Substitutions in a minibinder against a Sutterella sigma factor

The target is a sigma-70 family RNA polymerase sigma factor from Sutterella.

Target sequence: MKRVWEDVKKKAADEPLIRIVDDEDEVRESLGFMLECEGFRTASYASGAEFLRDFDSGRPGVVLLDVRMPELSGPELQQRLNAMHSKVPVVFITSYSDIQAAIDTLKAGAADFLLKPVDPEKLITLVRILTERSTLAAEGAEVPSSLASAVASLTDRPRRVLELMMQGLDNAAIAEHLGLSVRTVEVHRAAVYKALGVHSVRQFQKLMPDLGKILGEAGPTS

Starting binder sequence: PTIKEKIAELILIAFFYAKQGNKEKAYQLMDEIGALADELGNPDPEFMKRVDKYWSMIEELLQ

All structures and binding changes described here are computational predictions, and none is confirmed by measurement.

Q: Round 1. If the starting binder carried A8F in helix 1, would it hold the target more firmly?

A: No, it is predicted to hold less firmly. Binder A8 sits against target F33, M34 and C37, whereas the F8 variant cannot be placed reliably on the target. The ring probably needs more room than this spot offers. The starting design remains the current lead.

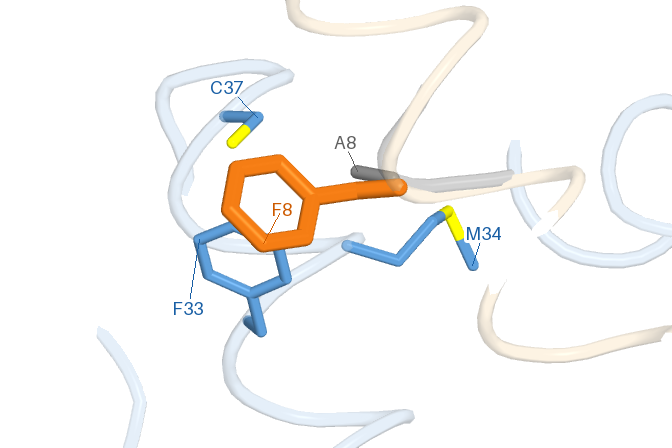
A8F laid onto the earlier pose, with the old side chain gray, the new one orange, and target F33, M34 and C37 blue. The close-ups each come from a single predicted structure, whose polar contacts are dashed; a bond that most other predictions lack is treated as absent in the text.

Q: Round 2. Say whether E5Q, in helix 1, raises binding.

A: It does, by a large predicted margin. Binder E5 puts a negative charge beside target E38. Neutral Q5 still touches E38, and also rests against target C37 and hydrogen bonds to its backbone. Trading repulsion for a hydrogen bond plausibly explains the gain. E5Q joins the current lead.

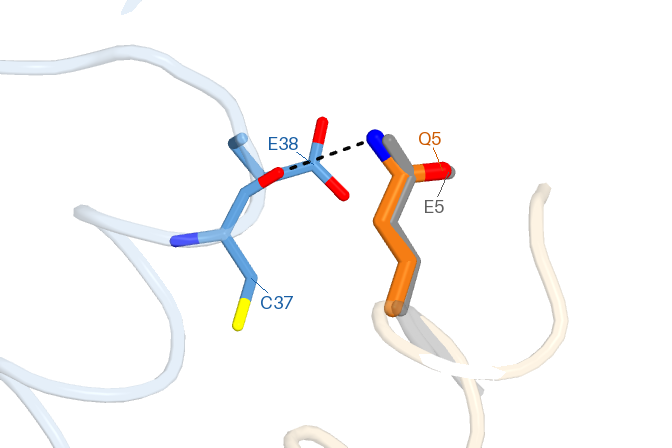
E5Q with target C37 and E38.

Q: Round 3. What happens to binding with R50Q, in helix 3?

A: It is predicted to fall sharply. Binder R50 lies against target F33 and forms a salt bridge with target E36. Q50 keeps only the F33 contact, and binder V51 loses touch with that ring. A new hydrogen bond from binder Y54 to the backbone of target E29 apparently cannot make up for the missing charge pair. R50 stays.

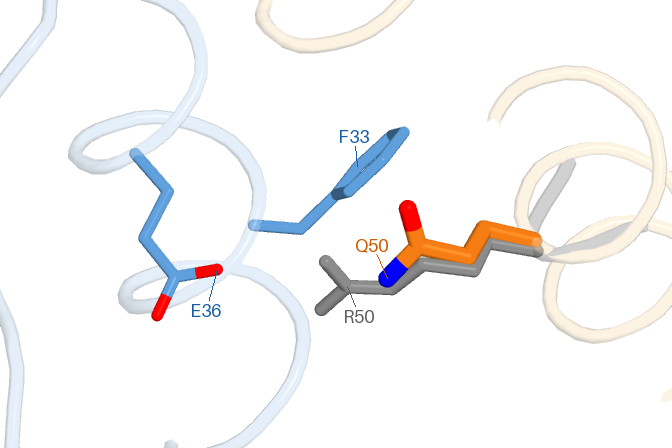
R50Q with target F33 and E36.

Q: Round 4. Could you say whether A8L is favourable for binding?

A: It is predicted to be strongly unfavourable. Alanine fits against target F33, M34 and C37, but with leucine no dependable binding arrangement emerges. As with phenylalanine, size is the likely problem, even for a hydrophobic side chain facing a hydrophobic patch. A8 stays.

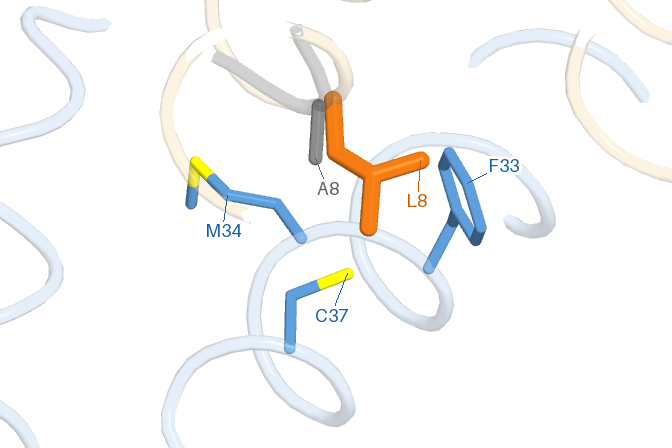
A8L laid onto the earlier pose, with target F33, M34 and C37.

Q: Round 5. Predict the consequence of Y54V+M57L, both in helix 3, for target engagement.

A: Much weaker engagement is expected. Binder Y54 touches target E29 and F33, while the shorter V54 reaches only E29. Binder L57 keeps methionine's contact with target E26 and adds E29. Elsewhere, binder K19 loses its salt bridge to target E26, while binder R50 gains one to E29. Neither substitution can be blamed alone, and both are dropped.

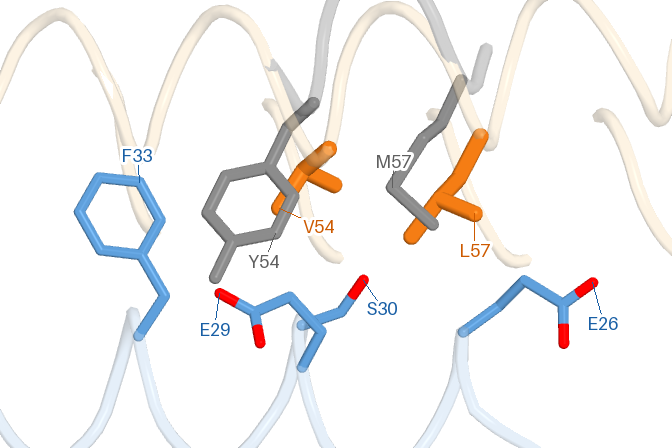
Y54V+M57L with target E26, E29, S30 and F33.

Q: Round 6. With F15T in helix 1, would the binder hold on more firmly?

A: Yes, far more firmly, according to the prediction. Binder F15 lies against target E26 and S30. T15 keeps the E26 contact, and binder L61 now meets E26 too. A small polar side chain may suit this acidic, polar surface better than a bulky ring, though the contacts hardly explain so large a gain. F15T is carried forward.

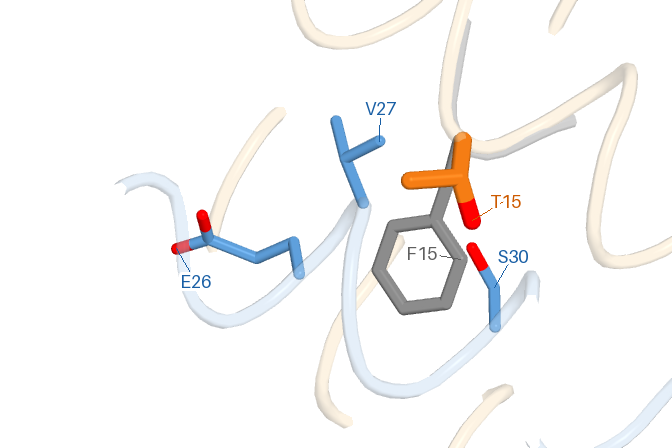
F15T with target E26, V27 and S30.

Q: Round 7. Say whether E9R+Y54N, in helices 1 and 3, raises binding.

A: It does raise predicted binding. Binder E9 touches target M34 and P120 but sits near the like charges of target E38 and E121. R9 keeps those nonpolar contacts, reaches target I124 and forms a salt bridge with E38, to which binder Q5 now hydrogen bonds. Binder N54 gives up tyrosine's contact with target F33 but hydrogen bonds to target E29. Both substitutions plausibly suit the acidic surface, and the credit cannot be divided. Both enter the current lead.

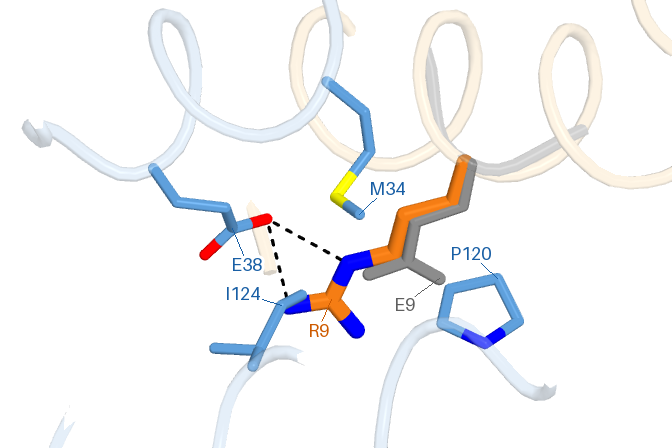
E9R with target M34, E38, P120 and I124.

Q: Round 8. What happens to binding with K19M, in helix 1?

A: It is predicted to stay about level. Binder K19 touches target E24, E26 and V27, forming salt bridges with the glutamates. M19 keeps contact with E24 and V27 but cannot pair charges. The bridges may be worth little, as is common where water competes for charged groups. The current lead keeps K19.

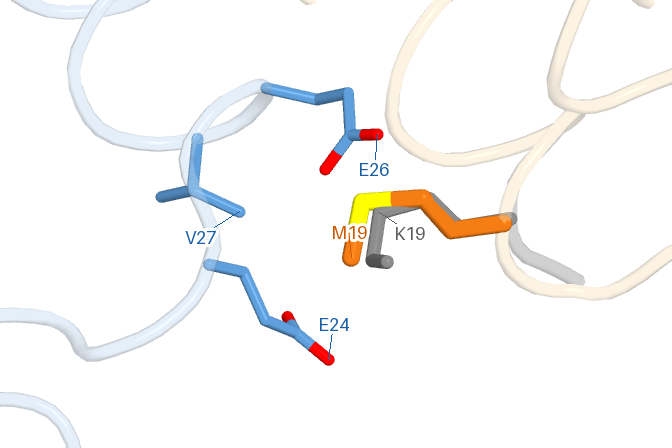
K19M with target E24, E26 and V27.

Q: Round 9. Is R9Q+T15H a favourable change for binding?

A: No, it is computed to be unfavourable. Binder Q9 still touches target M34, P120 and I124 but lacks arginine's salt bridge to target E38, and binder Q5 loses its hydrogen bond to E38. Binder H15 meets target E26 and S30, as T15 does in the current lead. The lost charge, the return of a ring at position 15, or both could be responsible. Neither substitution is kept.

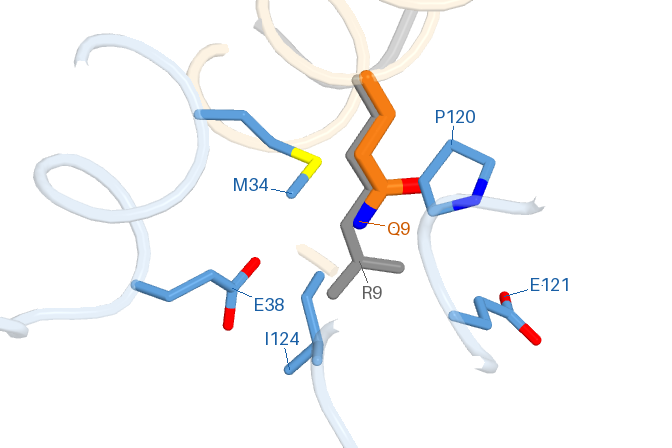
R9Q with target M34, E38, P120, E121 and I124.

Q: Round 10. Predict the consequence of K19L for target engagement.

A: Little change is expected. Binder L19 touches only target E24, giving up lysine's salt bridges and its contacts with target E26 and V27. The hydrogen bond from binder Q5 to target E38 also disappears. Together with K19M, this suggests that position 19 does not need a charge. The current lead is unchanged.

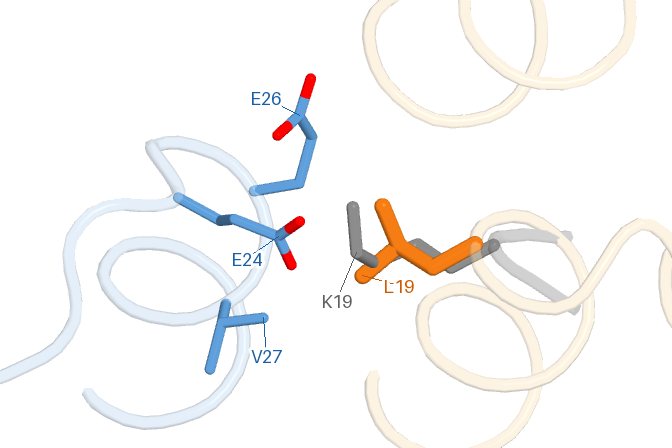
K19L with target E24, E26 and V27.

Q: Round 11. If the binder carried Q5E+V51F, in helices 1 and 3, would it hold the target more firmly?

A: No, its predicted hold is about as firm as before. Binder E5 loses glutamine's hydrogen bonds to target C37 and E38 and again brings like charges together. Binder F51 only grazes target F33, which V51 rests against, while binder N54 gains contact with F33 and a hydrogen bond to the backbone of target S30. Given round 2, a loss would seem natural. V51F may compensate indirectly, or binder R9 may now soften the repulsion, but this pair cannot distinguish those ideas. Q5 and V51 stay.

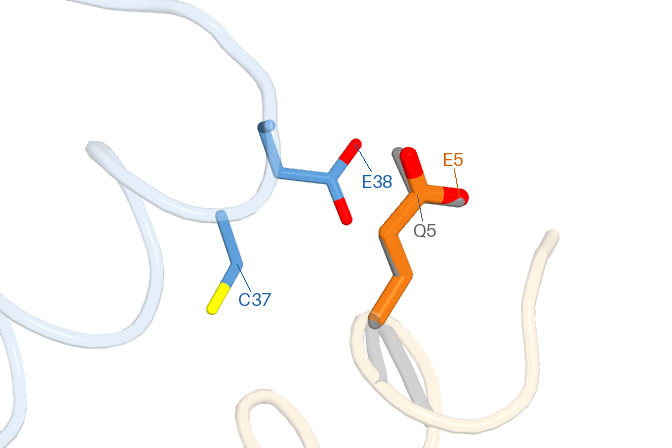
Q5E with target C37 and E38.

Q: Round 12. Say whether Q20E, in helix 1, raises binding.

A: It doesn't; predicted binding is flat. Binder Q20 and E20 both merely brush target K116 and P117. The new negative charge forms no salt bridge with the lysine, perhaps because it lies too far toward the rim. Q20 stays.

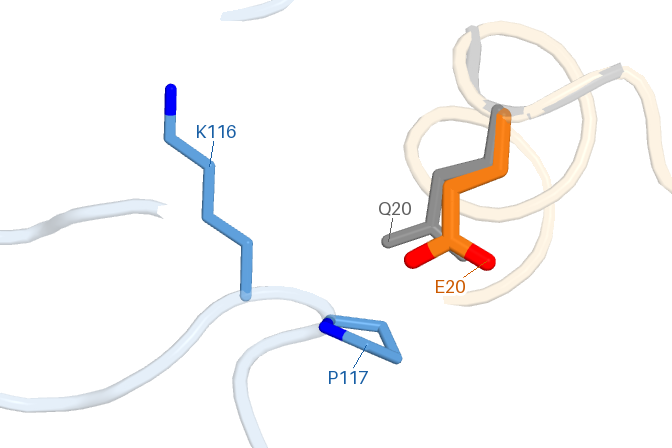
Q20E with target K116 and P117.

Q: Round 13. What happens to binding with L61F, in helix 3?

A: Modelled binding stays about the same. Either side chain rests against target E26, and binder K19 loses some contact with target E24. The larger ring finds no new partner, so it seems to add nothing useful. L61 stays.

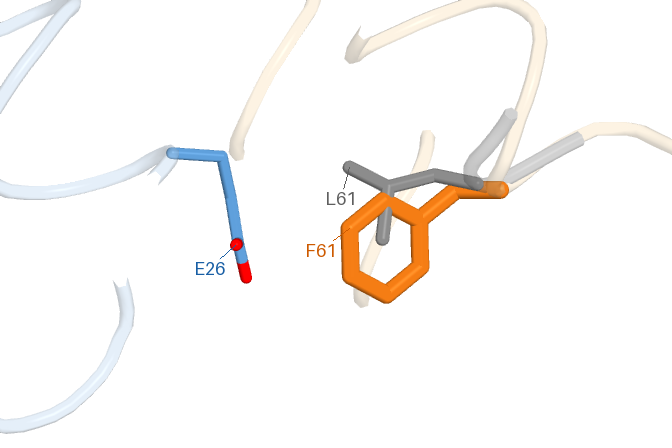
L61F with target E26.

Q: Round 14. Could you say whether A8H is favourable for binding?

A: It is unfavourable in the prediction. Binder H8 retains alanine's contacts with target F33, M34 and C37 and also reaches E38. However, binder Q5 no longer nestles against target C37 and E38, and loses its hydrogen bond to the C37 backbone. Histidine appears to crowd out its neighbour, again pointing to limited room. A8 stays.

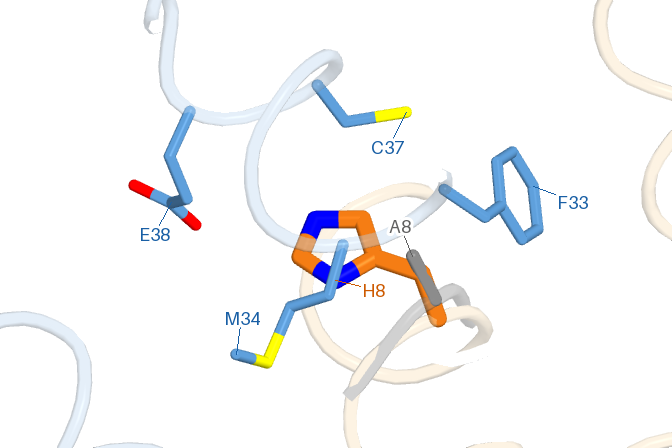
A8H with target F33, M34, C37 and E38.

Q: Round 15. Predict the consequence of F16Y, in helix 1, for target engagement.

A: Essentially no change is expected. Both rings lie against target V27, K116, P117 and V118. The added hydroxyl seems to be tolerated without gaining a hydrogen bond to the target. The current lead keeps F16.

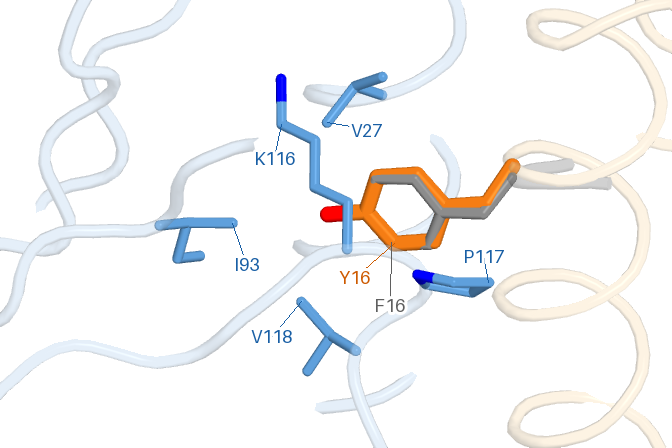
F16Y with target V27, I93, K116, P117 and V118.

The best design overall is the one from round 7. It carries E5Q+E9R+F15T+Y54N and is predicted to bind far better than the starting binder.

Its sequence: PTIKQKIARLILIATFYAKQGNKEKAYQLMDEIGALADELGNPDPEFMKRVDKNWSMIEELLQ

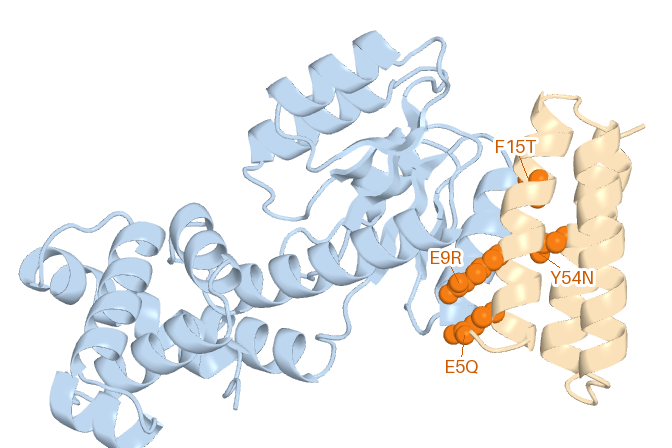
The whole final complex, with the target pale blue, the binder pale orange and the side chains that differ from the start as orange spheres.

The predictions favour a binder that fits closely over this target's nonpolar patches and meets the surrounding glutamates with positive or neutral polar groups. Binder position 8, facing target F33, M34 and C37, does best with tiny alanine. Binder I11, L12, I13, Y17, F47 and V51 supply further packing, though none is tested alone, and either phenylalanine or tyrosine serves at position 16.

Among the binder's polar positions, the clearest predicted preferences are arginine at 50 near target E36, small threonine at 15 near target E26, and glutamine at 5 near target C37 and E38, although that last benefit may depend on other substitutions. Binder R9 and N54 are favoured as a pair, while positions 19, 20 and 61 are indifferent to the substitutions tried. The predictions argue against bulk at position 8, phenylalanine at 15, removing the charge at 50, and leaving acidic side chains beside target E38 with no positive partner.